Student: How does a nanobody grip a site that mixes aromatic rings with acidic side chains? The target is a DUF7878 domain-containing protein from Exiguobacterium.

Target sequence: MSSQITCTYDFLNSPHAISNSSAKDIPTILSIEATFKIMIDHALYLETSLSIFEFYKSLYRWKRQVTSTFTPAFYYFSVEFDHDDEGAIVSMVPHAKQGNIQSIWGDERVNTLFPLDILVTCLFDLERQLRFDLEAYFDIQLDAFIRHIPYTLAKF

Starting binder: QVQLVESGGGMVQPGGSLRLSCAASGFTIRDALMSWVRRAPGKGPEWVSYISRRRGLTDYADSVKGRFTISRDNAKNTLYLQMNSLKPEDTALYYCARAAGGIRTGRFDIWGQGTQVTVSS

A model of the two together, with the target as the first chain:
Amino acid sequence: MSSQITCTYDFLNSPHAISNSSAKDIPTILSIEATFKIMIDHALYLETSLSIFEFYKSLYRWKRQVTSTFTPAFYYFSVEFDHDDEGAIVSMVPHAKQGNIQSIWGDERVNTLFPLDILVTCLFDLERQLRFDLEAYFDIQLDAFIRHIPYTLAKF
Amino acid sequence: QVQLVESGGGMVQPGGSLRLSCAASGFTIRDALMSWVRRAPGKGPEWVSYISRRRGLTDYADSVKGRFTISRDNAKNTLYLQMNSLKPEDTALYYCARAAGGIRTGRFDIWGQGTQVTVSS
Repeated sequence: MSSQITCTYDFLNSPHAISNSSAKDIPTILSIEATFKIMIDHALYLETSLSIFEFYKSLYRWKRQVTSTFTPAFYYFSVEFDHDDEGAIVSMVPHAKQGNIQSIWGDERVNTLFPLDILVTCLFDLERQLRFDLEAYFDIQLDAFIRHIPYTLAKF
Repeated sequence: QVQLVESGGGMVQPGGSLRLSCAASGFTIRDALMSWVRRAPGKGPEWVSYISRRRGLTDYADSVKGRFTISRDNAKNTLYLQMNSLKPEDTALYYCARAAGGIRTGRFDIWGQGTQVTVSS
């Protein structure tokens, strides 16, 4: 079982690439990209570019569903990719007191099983940090964007 | 012509304070996300702090949080870094920079020449 996970991102667009006037502009929202990396016990598990607002929306929705007694699975699917298909770009699936964080593009040699609380803390910190950074970097009020950011539900 | 010029570095004993300045010309500093970045001897660049456009939201690297304060004076078009409780590991060449991408590990399109800070007994 792995013990250390770090999720990082790096915005690819200029700070001026989006503004509050684009809060309902879906094509512009989806055009904003970041590199996203998952490091597990000093190994690179995932490095990809993704639509950062769309990824944020998935974290936002998941976090609102977490309670003191229940942790639902987290899934990030993109409207820009065909998911007919092999699974989520990023997922975290709880199993009792453990969880499995995975990607369809992740390094299959890396052990992705963790204590659940480590993964939940990681995703909560990621959502909080990303919300602050999106507002600071782009000089926007994210609350005006949230309901217009597209998201894709998991198919079961 | 876009330019950033840092000043205010020097030698100081551990526990001391310094205030760095970064004079900007050719653009309005309030309209840019500005950062302080440092490079210690034999090491790569380390992000220190940023201040956001207009609203002035700030954040800091964990290693300096609580000791350093970023600020700007829009009338003087100048960025500042107040450094308190300085430690030997703060010894570095300090740069101000304008962000072009990334936020904490960012890309910068304009850099200053840097100002040296040396913390030693």

Tutor: It must cover nonpolar surface without leaving buried charges unpaired. The structures and binding effects here are model predictions, and experiments might show otherwise. Numbering is sequential along each chain, without an antibody scheme, and each trial modifies the best design so far, the parent.

Student: What does Ala100Lys + Gly102Pro do in the binder's CDR3?

Tutor: It gives a large predicted loss, with no reliable bound arrangement. In the parent, Ala100 only grazes the target, while Gly102 makes a backbone hydrogen bond with target Phe11. Proline restricts the backbone and lacks an amide hydrogen, so it may disrupt that pairing, but neither mutation is isolated here.

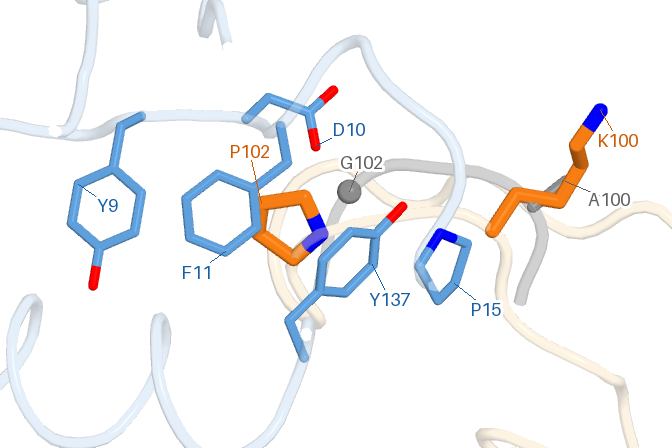
Gly102Pro + Ala100Lys overlaid on the parent's pose, with old side chains gray, new ones orange, and target residues including Phe11 and Tyr137 blue. Here and below, any dashes link polar atoms that lie close in one sampled model; the discussion ignores those that don't recur across predictions.

Student: And Tyr50Trp + Arg53Lys in CDR2?

Tutor: The calculation strongly disfavors the pair. Binder Tyr50 lies against target Phe132 and Ala136 and hydrogen-bonds to Asp133, while binder Arg53 bonds to target His16 and the backbones of Pro15 and Phe138. The variant has no dependable placement, perhaps because tryptophan lacks the hydroxyl or lysine bridges acceptors less well.

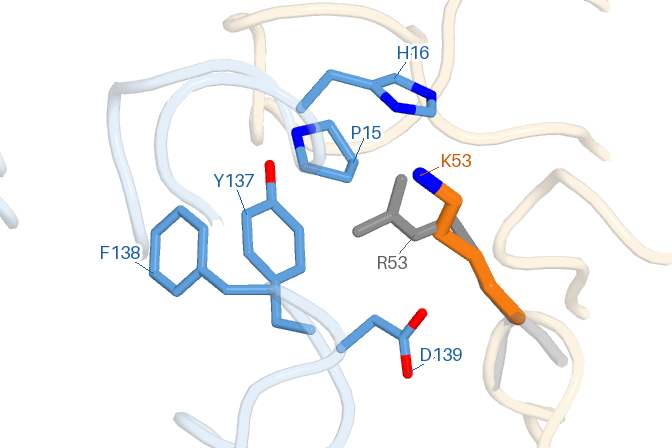
Arg53Lys overlaid on the parent's pose near target Pro15, His16 and Phe138.

Student: What about Arg55Ile + Arg104Gly?

Tutor: Predicted binding is sharply reduced, and the pose becomes uncertain. Binder Arg55 and Arg104 form salt bridges with target Glu135 and Asp133, respectively. Removing either positive charge from beside this acidic helix could be responsible.

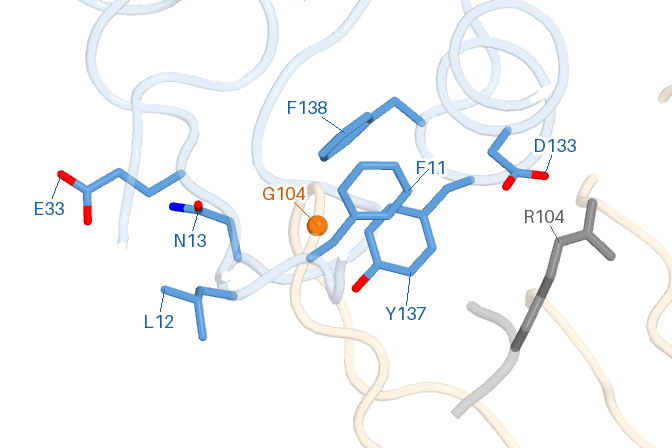
Arg104Gly overlaid on the parent's pose near target Phe11, Asp133 and Tyr137.

Student: How does Ile103Ser fare?

Tutor: The modelled interface deteriorates badly. Binder Ile103 rests against target Phe11, Asp133 and Tyr137. Small, polar serine probably cannot replace that packing in this loop, and no convincing complex emerges.

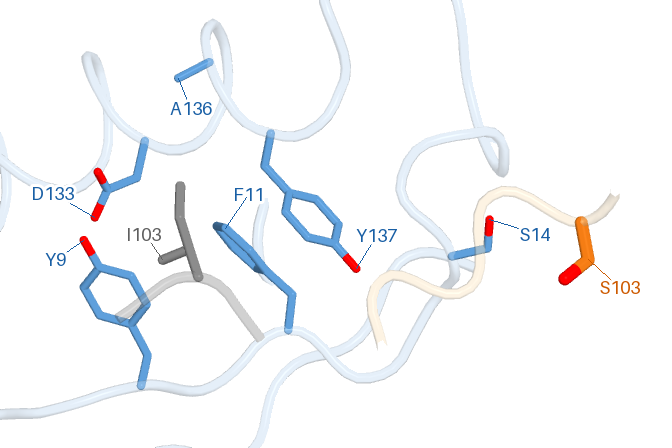
Ile103Ser overlaid on the parent's pose near target Phe11, Asp133 and Tyr137.

Student: And Arg53Phe?

Tutor: A large predicted loss follows, with no settled pose. Phenylalanine might mimic the arginine's packing against target His16 and Asp139, but its ring cannot donate those hydrogen bonds, suggesting that bulk is not enough.

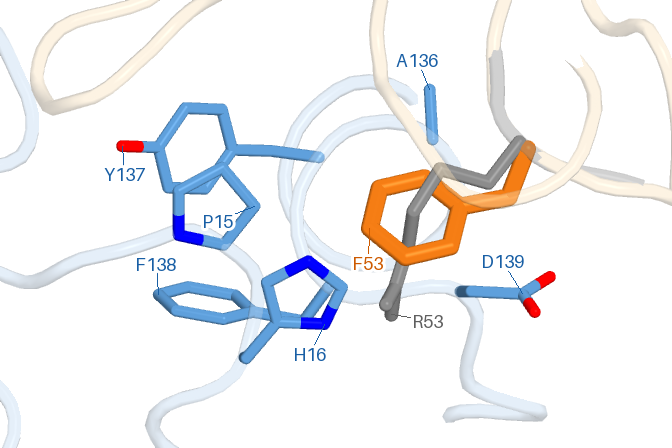
Arg53Phe near target Pro15, His16, Phe138 and Asp139.

Student: What does Gly102Pro do alone?

Tutor: It is strongly disfavored by the calculation and leaves the docking uncertain. This parent's loop may depend on glycine's flexibility or its backbone bond to target Phe11.

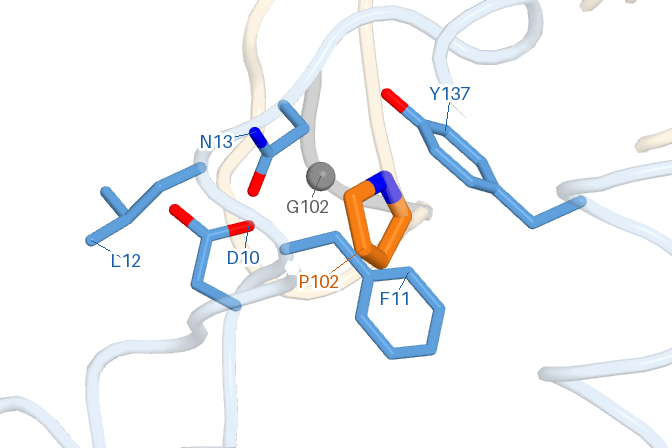
Gly102Pro overlaid on the parent's pose near target Asp10, Phe11 and Leu12.

Student: What about Ala100Lys + Thr105Ser?

Tutor: Predicted binding is greatly reduced, with no trustworthy pose. Binder Ala100 only brushes the target around Pro15 and Tyr137, as binder Thr105 does at target Tyr9 and Asp10. Such faint contacts do not explain the result.

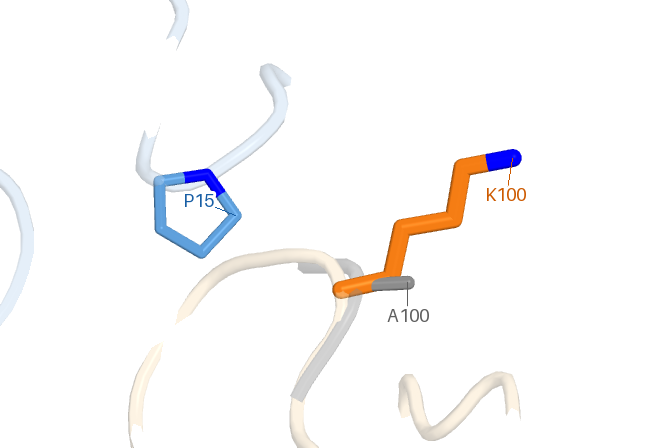
Ala100Lys overlaid on the parent's pose near target Pro15.

Student: And Tyr50Trp + Gly101Met?

Tutor: This is a large predicted loss, and the binder cannot be placed reliably. Its Gly101 backbone hydrogen-bonds to target Tyr137 in the parent, and methionine may crowd that spot. Tryptophan also removes the hydroxyl available to target Asp133, but is never tested alone.

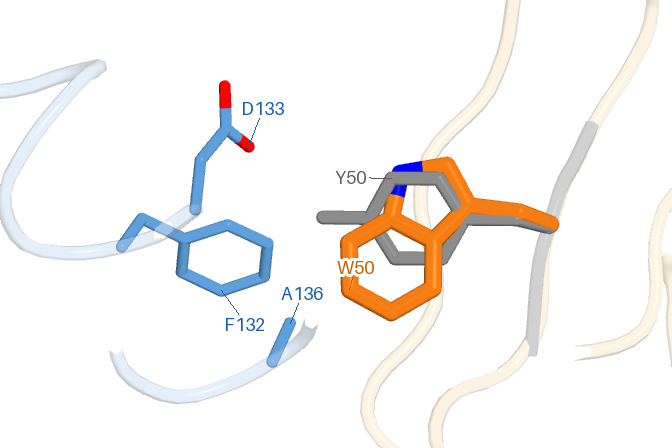
Tyr50Trp overlaid on the parent's pose near target Phe132, Asp133 and Ala136.

Student: What happens with Gly106Thr?

Tutor: The modelled interface deteriorates severely, so the starting design remains the parent. Binder Gly106 merely skims target Asp10, which hardly explains why the variant lacks a clear pose. Branched threonine may prevent a loop shape that glycine allows.

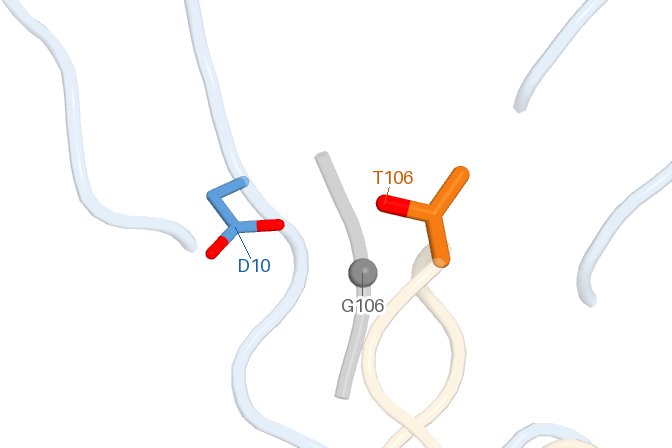
Gly106Thr overlaid on the parent's pose near target Asp10.

Student: What about Gly102Pro + Ile103Ser?

Tutor: It gives a predicted gain, and both mutations enter the parent. Binder Pro102 trades glycine's backbone bond for packing against target Tyr9, Asp10, Phe11 and Asp133. Binder Ser103 trades isoleucine's packing for backbone and side-chain hydrogen bonds to target Asp133.

CDR2 adjusts too. Binder Tyr50 loses its bond to target Asp133 and its contact with Ala136, and binder Arg53 exchanges its bond to target His16 for one to the Tyr137 backbone. Binder Leu57 and Asp59 gain packing against target Glu135 and Phe132, respectively.

Each mutation alone is a large predicted loss, so they appear to cooperate: proline may take over the nonpolar role while serine makes room and satisfies the carboxylate.

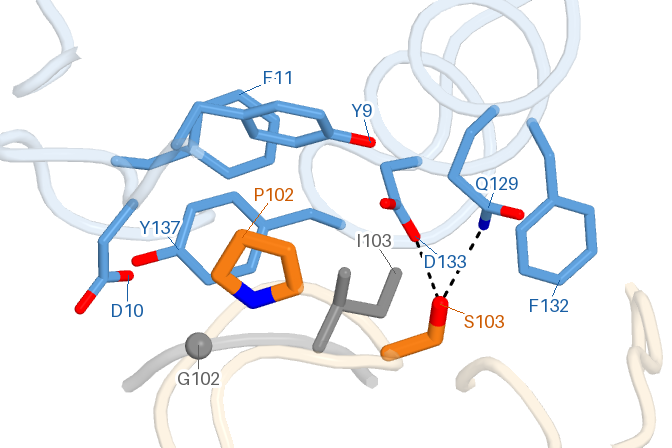
Gly102Pro + Ile103Ser near target Tyr9, Asp10, Phe11 and Asp133, with the old binder overlaid on the new pose.

Student: What does Ala100Lys do on this parent?

Tutor: Predicted binding is improved, and the lysine is kept. Like alanine, it only grazes target Tyr137, so direct contacts offer no explanation. Binder Lys65 no longer sits near target Arg128, possibly easing repulsion. The earlier losses involving Ala100Lys have both a different parent and a second mutation.

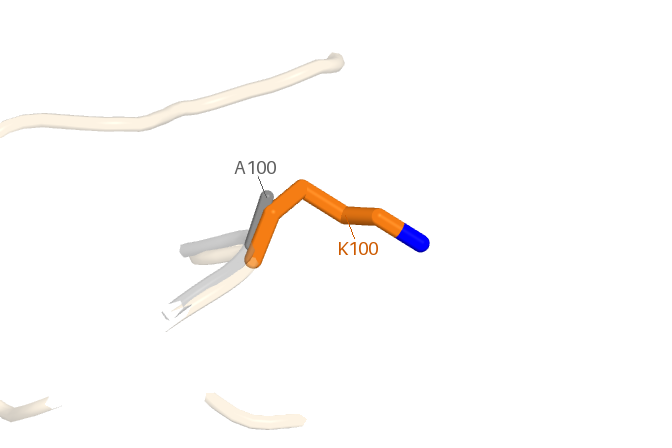
Ala100Lys, with no target residue close enough to be drawn.

Student: And Arg55Ile by itself?

Tutor: It is disfavored by the calculation, so arginine stays. Binder Arg55 makes a salt bridge with target Glu135 and a hydrogen bond to the Ile140 backbone. Isoleucine can make neither and scarcely reaches the target, which probably explains the loss. Binder Arg54 also stops packing against target Asp139.

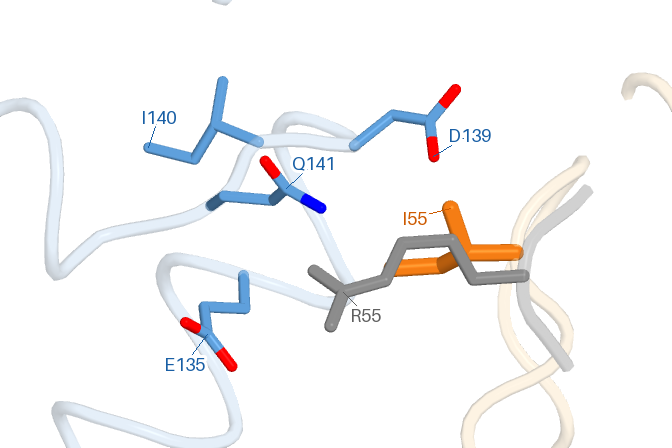
Arg55Ile near target Glu135, Asp139 and Ile140.

Student: How does Arg54Asn + Phe108Tyr fare?

Tutor: The modelled interface improves, and both mutations carry forward. Binder Asn54 replaces a salt bridge to target Asp139 with a hydrogen bond and retains the packing. Binder position 108 has no consistent target contact with either ring. Meanwhile, binder Arg104 loses a hydrogen bond to target Gln129, and binder Lys65 again approaches target Arg128. These contacts do not clearly explain the gain, and neither mutation can take sole credit.

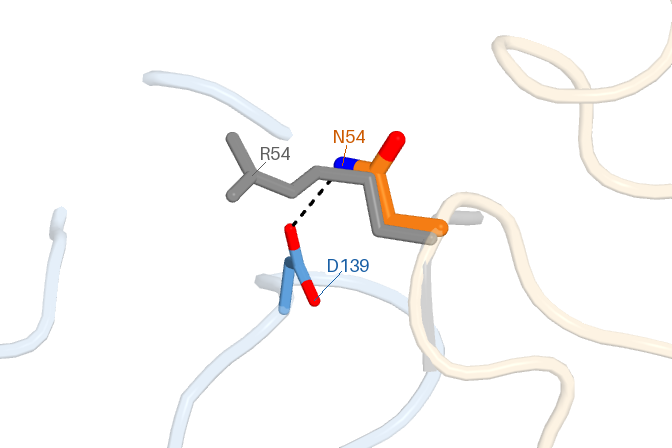
Arg54Asn near target Asp139.

Student: What about Ser52Asn?

Tutor: Predicted binding is essentially unchanged, so the parent keeps serine. Both residues rest against target Ala136, and asparagine adds a hydrogen bond to its backbone. The cost of stripping water from the amide may cancel that benefit.

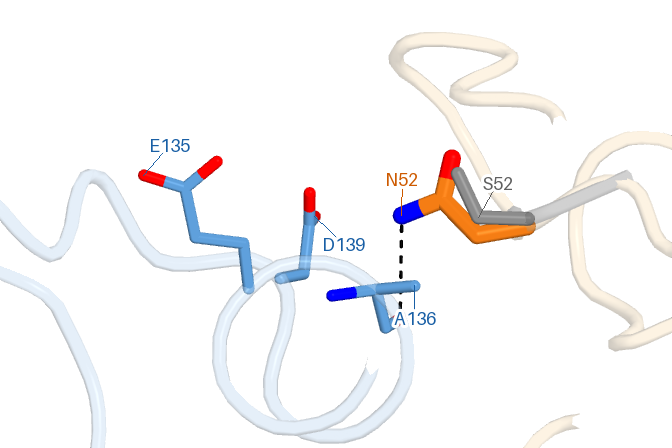
Ser52Asn near target Glu135, Ala136 and Asp139.

Student: And Arg104Ser?

Tutor: The result is a large predicted loss with no credible pose, so arginine stays. The contacts do not explain this, since binder Arg104 now just lies near the like-charged target Arg128. It might support the loop's shape or a general attraction to this acidic site.

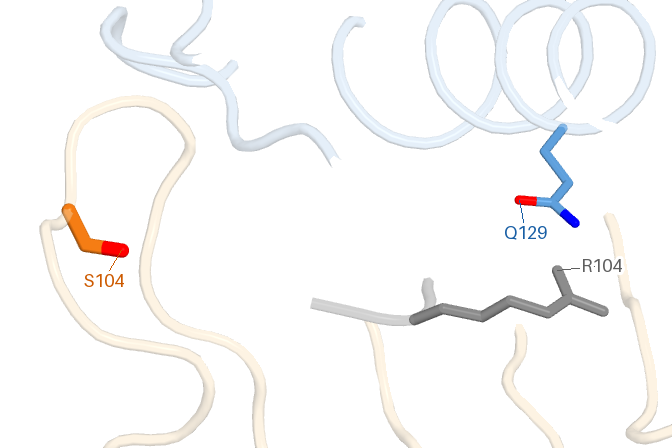
Arg104Ser overlaid on the parent's pose near target Gln129.

Student: Which design comes out best overall?

Tutor: The one carrying Arg54Asn + Ala100Lys + Gly102Pro + Ile103Ser + Phe108Tyr. It shows a large predicted gain over the start, with a confidently modelled interface.

Final sequence: QVQLVESGGGMVQPGGSLRLSCAASGFTIRDALMSWVRRAPGKGPEWVSYISRNRGLTDYADSVKGRFTISRDNAKNTLYLQMNSLKPEDTALYYCARAKGPSRTGRYDIWGQGTQVTVSS

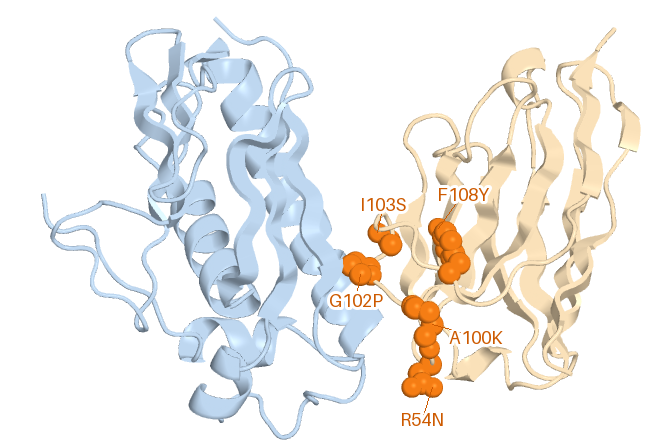
The final complex, with the target pale blue, the binder pale orange and side chains that differ from the start as orange spheres.

Student: So what does this target want from a binder?

Tutor: In CDR3, the predictions favor Pro102 and Ser103 together: a compact nonpolar ring against the target's Tyr9 to Phe11 strand, beside a small hydrogen-bond donor for target Asp133. Binder Thr105 bonds to the target's Tyr9 backbone, and binder Arg107 pairs with target Asp10.

In CDR2, they favor arginines at 53 and 55, which bond to the target's backbone, and accept a neutral donor at 54 for target Asp139. Binder Tyr50, Ser52, Leu57 and Asp59, with Leu33 from CDR1, cover the target helix from Phe132 to Tyr137. Binder Lys100 and Arg104 are also favored in this setting, though contacts do not show why.

The predictions argue against nonpolar replacements like Arg53Phe and Arg55Ile, against shrinking binder Arg104, and, in the starting loop, against Gly106Thr or either half of Gly102Pro + Ile103Ser without the other.